Mutating a nanobody against a DUF1801 domain-containing protein

The starting design is a 114-residue nanobody set against a mostly helical patch of a DUF1801 domain-containing protein from Bacteroidota. All structures and outcomes here come from computer prediction, and real binding may differ.

Target: MRNDTLFSTVEAYWAAQPSQTLPRLLELRAFILEVAPQAEERINYNIPAYALVPGGKRDQQILIAGYARHVGFYPSPAVISHFAQELAGYEQGKGSVQFSIQDALPRDLILRMVRYRMERLEKEGK

Starting nanobody: QVQLVETGGGLVQPGGSLRLSCTASGFTFSKYFMTWYRQAPGKQRELVAVIFRSESLTNYTDSVRGRFTISRDNTKNMVYLQMNSLKPEDTAVYYCNVNNGRSWGQGTQVTVSS

Residues are numbered sequentially along each chain, not by an antibody scheme. In CDR2, Phe52 and Leu57 lie against the target's Glu11 and Ala15, with Phe52 also reaching Trp14. Arg53 meets Glu11 through a salt bridge and a backbone hydrogen bond, while Asn59 hydrogen-bonds to the target backbone at Trp14, Ala15 and Gln17. CDR1's Phe33 and CDR3's Asn99 meet the target's Arg29, and framework Leu47 rests on its Pro23.

Trial 1, Thr58Ser, gives a large predicted loss. This CDR2 threonine only grazes the target's Ala15, yet without its methyl group the nanobody cannot be placed reliably. So light a contact does not explain the result.

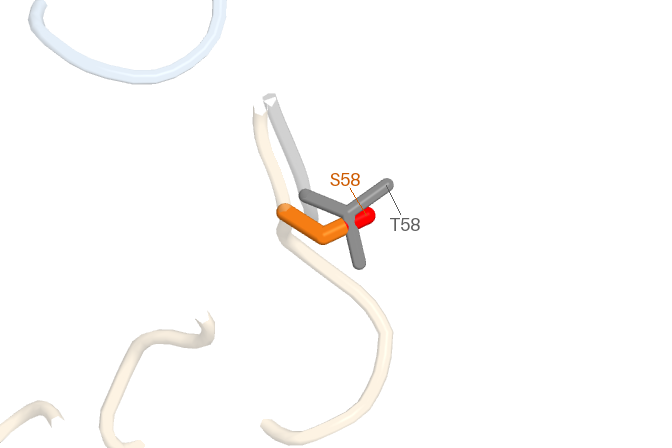
Thr58Ser, with the old side chain gray and the new one orange; target residues, blue in these close-ups, are too distant to appear. Only one of the repeated predictions is pictured each time, with dashes for its possible hydrogen bonds; the text follows the consensus of the predictions, so the two can differ.

Trial 2, Phe52Arg/Thr58Ile, underperforms badly in silico. Phe52 had covered the target's Glu11, Trp14 and Ala15, and the variant has no dependable pose. A flexible, charged arginine may be a poor substitute for that ring, though Ile58 could also be responsible.

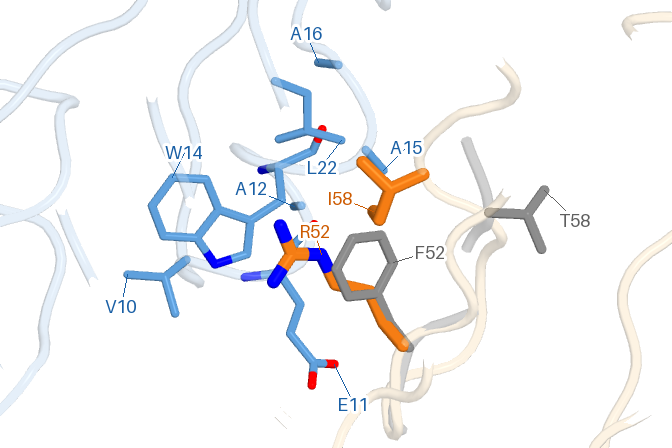
Phe52Arg/Thr58Ile laid onto the earlier pose, with target residues including Glu11, Trp14 and Ala15.

Trial 3, Phe52Ile/Leu57Phe, also brings a large predicted loss. Both CDR2 side chains stay hydrophobic, but their fit against the target's Glu11 and Ala15 gives way to an uncertain placement. Shape probably matters here as well as greasiness.

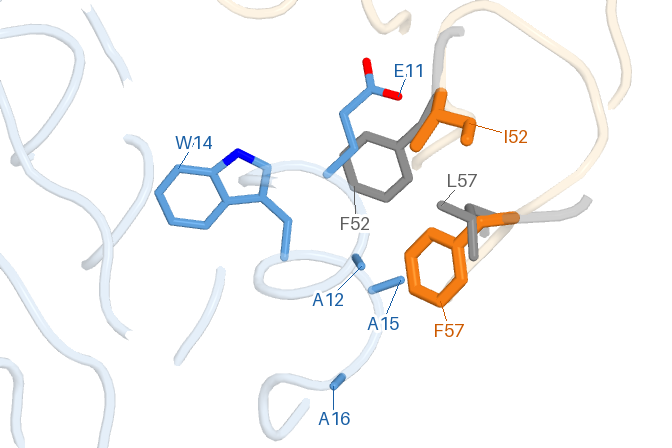
Phe52Ile/Leu57Phe laid onto the earlier pose, near target Glu11, Trp14 and Ala15.

In trial 4, Arg53Tyr falls far behind the starting design in silico. Tyrosine has no positive charge to pair with the target's Glu11, which may be why no reliable pose emerges.

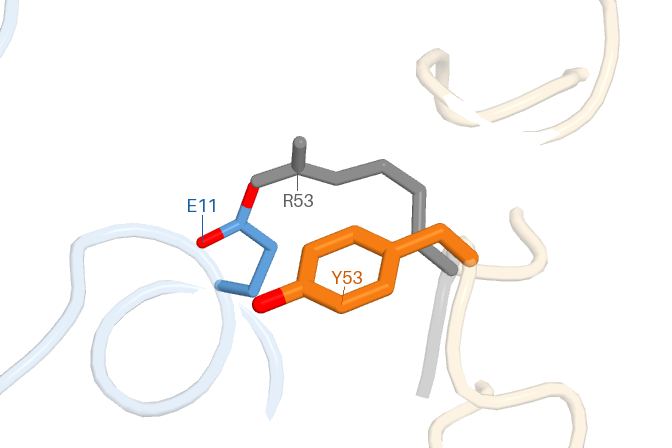
Arg53Tyr beside target Glu11.

Trial 5, Ser54Ala/Leu57Ile, is a large predicted loss. In CDR2, Ser54 only brushed the target's Glu11, while Leu57 sat against Glu11 and Ala15. The variant's position is uncertain, and the effects of the missing hydroxyl and the altered branching cannot be separated.

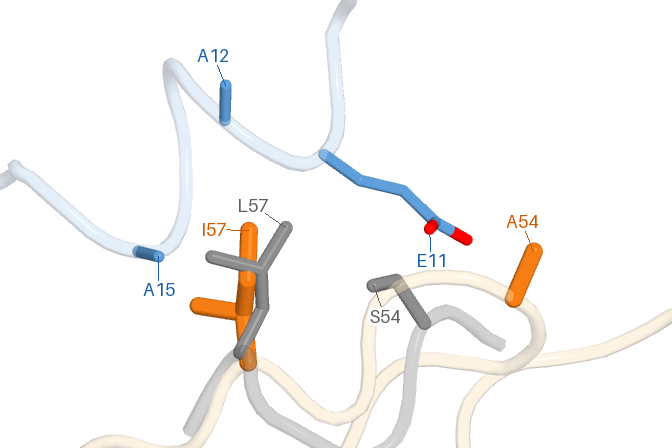
Ser54Ala/Leu57Ile laid onto the earlier pose, with target Glu11, Ala12 and Ala15.

Trial 6, Thr28Ile/Ser54Asp, outperforms the starting design in silico. Asp54 makes a backbone hydrogen bond with the target's Glu11, where serine made only a glancing contact. CDR1 position 28 has no lasting target contact in either form. Elsewhere, the binder's Asn59 settles against Ala15, and its Asn100 loses a hydrogen bond to the backbone of Leu26. The new bond is a plausible contributor, but neither mutation is tested alone. Both enter the running best.

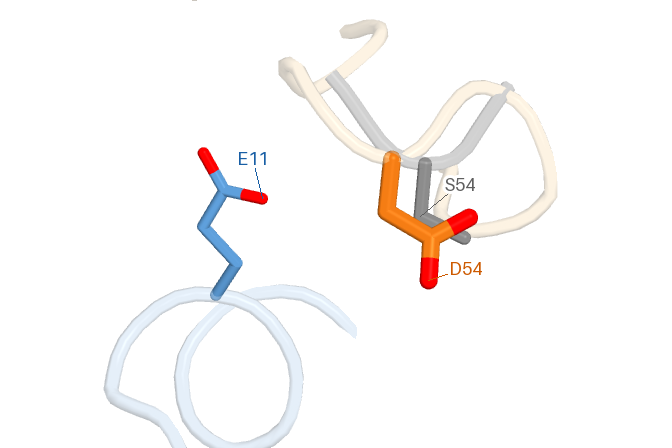
Ser54Asp beside target Glu11.

Trial 7, Phe33Tyr/Asn99Val, yields a predicted gain. In the running best, Phe33 lies against the target's Trp14 and Leu26. Tyrosine keeps those contacts, reaches Glu11 and Arg29, and hydrogen-bonds to Trp14. In CDR3, Val99 trades asparagine's hydrogen bond to Arg29 for nonpolar contact with the target's Leu26, a natural partner for valine. The binder's Arg53 loses some packing against Glu11. Both mutations are kept, with their separate shares unknown.

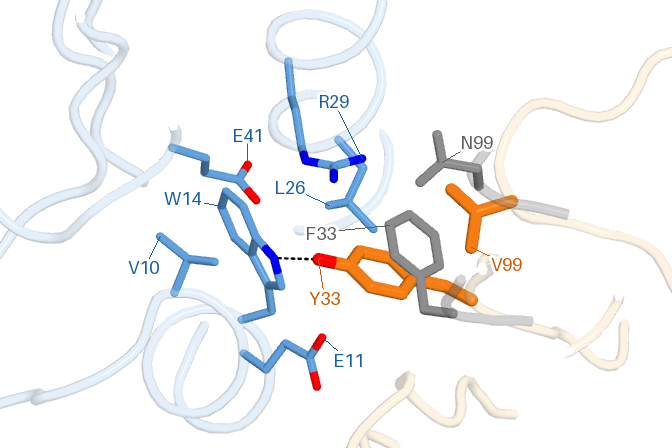
Phe33Tyr/Asn99Val with target residues including Glu11, Trp14, Leu26 and Arg29.

Trial 8, Glu55Pro, outperforms the running best in silico and is carried forward. Neither residue makes a persistent contact with the target, so the contacts offer no explanation. Proline might stiffen the CDR2 turn, or removing a negative charge might help near the target's Glu11.

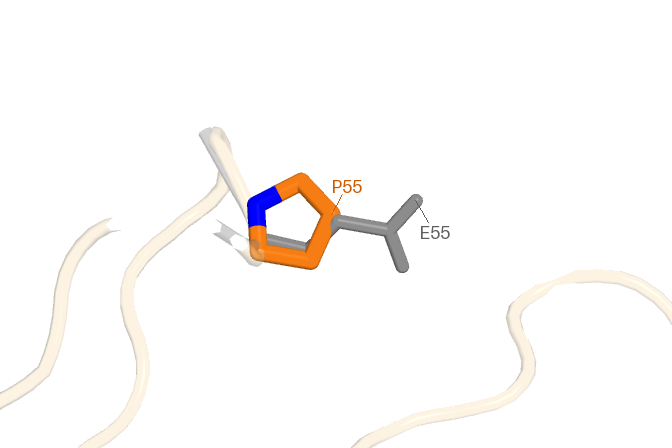
Glu55Pro, with no target residue near enough to be drawn.

Trial 9, Tyr33Asp/Leu57Val, produces a predicted loss. Asp33 forms a salt bridge with the target's Arg29 but gives up the ring's packing and the hydrogen bond to Trp14. The shorter Val57 touches Glu11 and Trp14, where leucine by now covers Glu11, Ala12 and Ala15. The nanobody shifts: its Leu47 gains contact with the target's Leu22, and its Val50 and Phe52 with Leu26. Meanwhile Phe52 leaves Glu11 and Ala15, and Arg53 loses its backbone hydrogen bond. The new contacts apparently do not make up for the old ones.

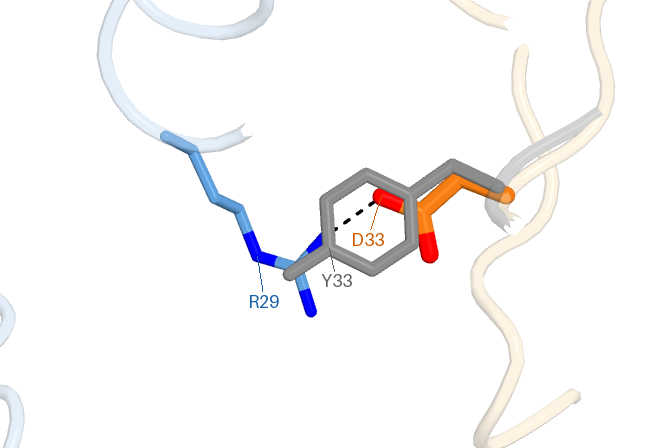
Tyr33Asp beside target Arg29, with the old binder laid onto the new pose.

With Leu57Phe/Val99Leu, trial 10 underperforms by a wide margin in silico. Phe57 still meets the target's Glu11, Ala12 and Ala15, and Leu99 still meets Leu26, but the binder's Arg53 loses its backbone hydrogen bond to Glu11. The extra bulk may nudge CDR2 out of place, although the contacts say little about why the drop is so large.

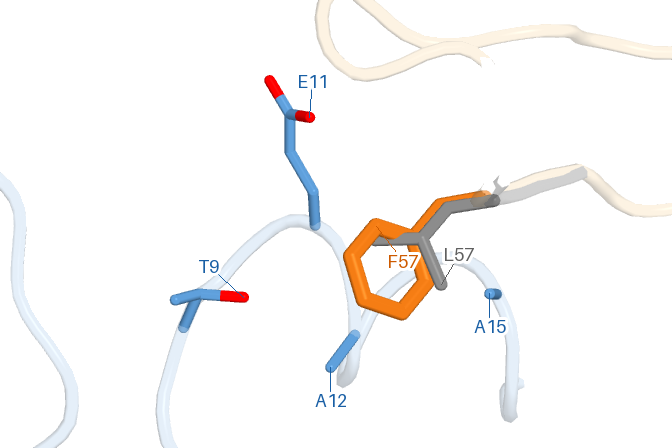
Leu57Phe with target Thr9, Glu11, Ala12 and Ala15.

Trial 11, Leu57Arg/Asn59Ser, results in a large predicted loss. The variant has no trustworthy pose. Arginine brings charge to a spot lined by the target's Ala12 and Ala15, and serine is probably too short to reproduce Asn59's hydrogen bonds to the target backbone. Either could be the cause.

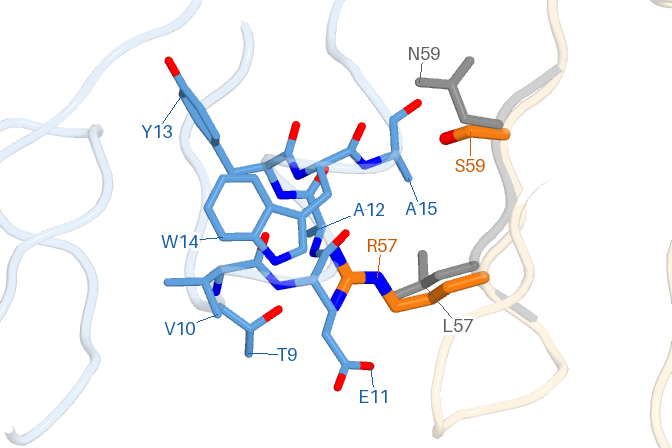
Leu57Arg/Asn59Ser laid onto the earlier pose, with target residues including Glu11, Ala12, Trp14 and Ala15.

Trial 12, Arg53Asn/Asn100Tyr, falls well short of the running best in silico. In CDR3, Tyr100 lies against the target's Glu27 and Ala30, which asparagine only skimmed, and the binder's Tyr33 gains a hydrogen bond to Glu11. Asn53, however, hardly reaches Glu11, losing both the salt bridge and the backbone bond. Asp54's bond to Glu11 and Leu57's contact with Ala12 go too. The loosened CDR2 is the likelier cause, so Tyr100 itself remains an open question.

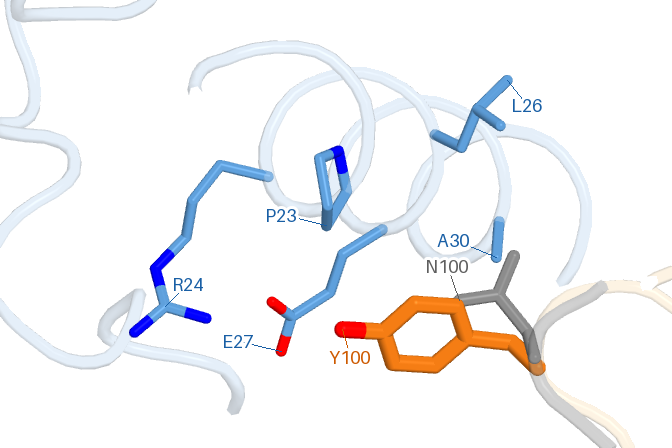
Asn100Tyr with target residues including Leu26, Glu27 and Ala30.

Trial 13 applies Arg53Tyr to the current running best, again with a large predicted loss. This time the pose is informative. Tyrosine keeps the backbone hydrogen bond and rests against the target's Glu11, and the binder's Asn100 gains contact with Glu27, but the salt bridge is gone. Every replacement tried at position 53 lacks the positive charge, which points to that charge as important.

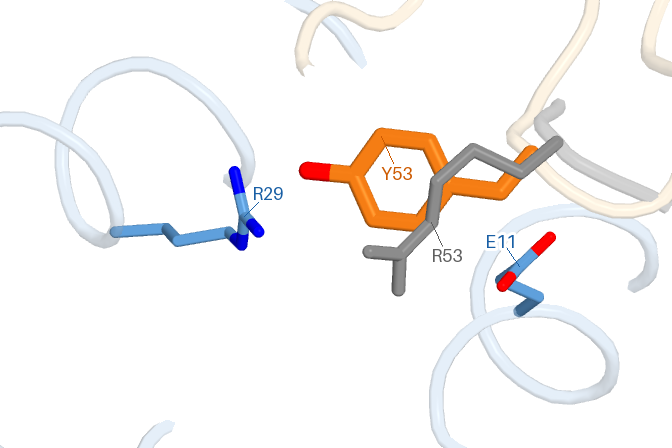
Arg53Tyr with target Glu11 and Arg29.

In trial 14, Tyr33Phe underperforms sharply in silico. The ring still contacts the target's Glu11, Trp14 and Arg29 and adds Leu26, while the binder's Arg53 regains packing against Glu11. What disappears is the hydrogen bond to Trp14. This reversal isolates the tyrosine hydroxyl and suggests that it matters more than the added packing.

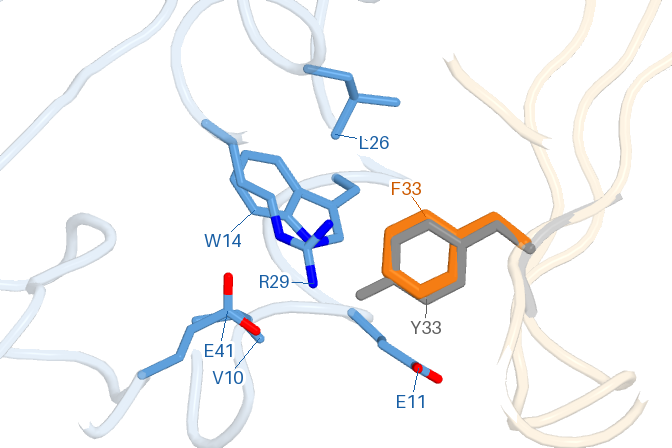
Tyr33Phe with target residues including Glu11, Trp14, Leu26 and Arg29.

Trial 15, Asp54Arg, comes out as a predicted loss. Arginine might seem a better match for the target's acidic Glu11, but it forms no salt bridge and simply retains the backbone hydrogen bond. The contacts leave the loss unexplained; aspartate may better support the shape of the turn.

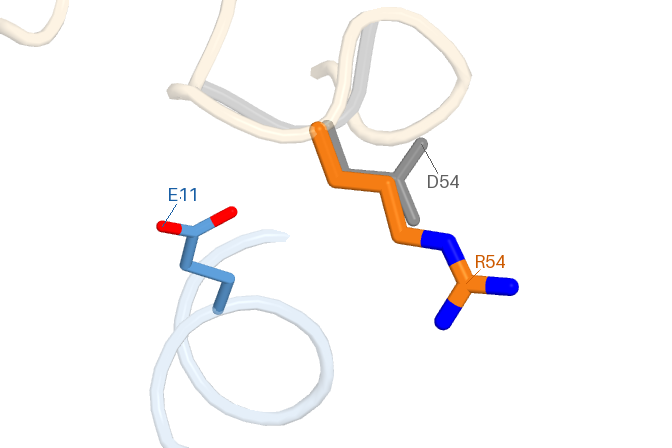
Asp54Arg beside target Glu11.

Trial 16, Phe52Trp/Leu57Arg, underperforms heavily in silico. The snug fit of Phe52 and Leu57 along the target helix from Glu11 to Ala15 gives way to an unreliable placement. A larger ring may crowd that surface, and arginine may suit its alanines poorly, but the pair cannot be disentangled.

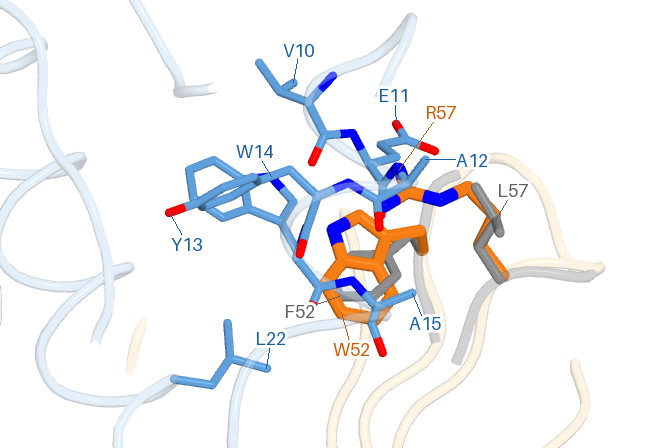
Phe52Trp/Leu57Arg laid onto the earlier pose, with target residues including Glu11, Trp14, Ala15 and Leu22.

The best design overall is the one from trial 8, carrying Thr28Ile/Phe33Tyr/Ser54Asp/Glu55Pro/Asn99Val. It far outperforms the start in silico, and its interface is predicted with confidence.

Final nanobody: QVQLVETGGGLVQPGGSLRLSCTASGFIFSKYYMTWYRQAPGKQRELVAVIFRDPSLTNYTDSVRGRFTISRDNTKNMVYLQMNSLKPEDTAVYYCNVVNGRSWGQGTQVTVSS

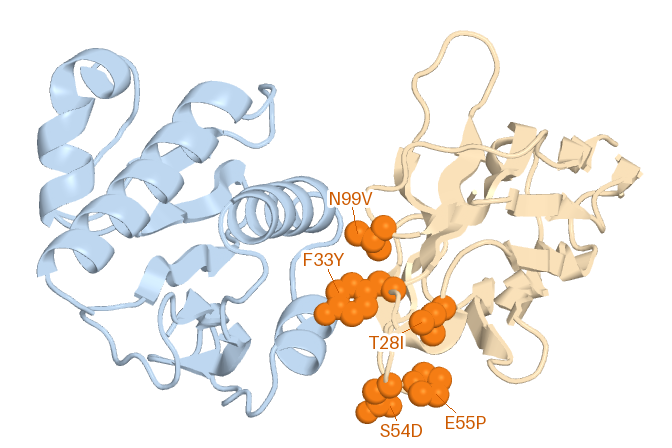
The final complex, with the target pale blue, the binder pale orange and the side chains that differ from the start as orange spheres.

For this target, the predictions favor a binder centered on the helix bearing Glu11, Trp14 and Ala15. The clearest preferences on the binder are for arginine at 53, pairing with Glu11, and tyrosine at 33, hydrogen-bonding to Trp14. Phe52 and Leu57 provide a close hydrophobic fit, Asn59 bonds to the target backbone, and Val99 and Leu47 cover the target's Leu26 and Pro23. The evidence for these is less direct, since they change only in pairs or, for Leu47, not at all. The predictions also prefer aspartate to arginine at binder position 54, proline to glutamate at 55, and threonine to serine at 58 in the starting design, for reasons the contacts do not show.

They disfavor removing the charge at 53 or the hydroxyl at 33, and every variant that reshapes 52 or 57 underperforms in silico. Extra packing or a new salt bridge brings no predicted gain in these trials when it comes at the cost of the existing bonds to the target's Glu11 and Trp14.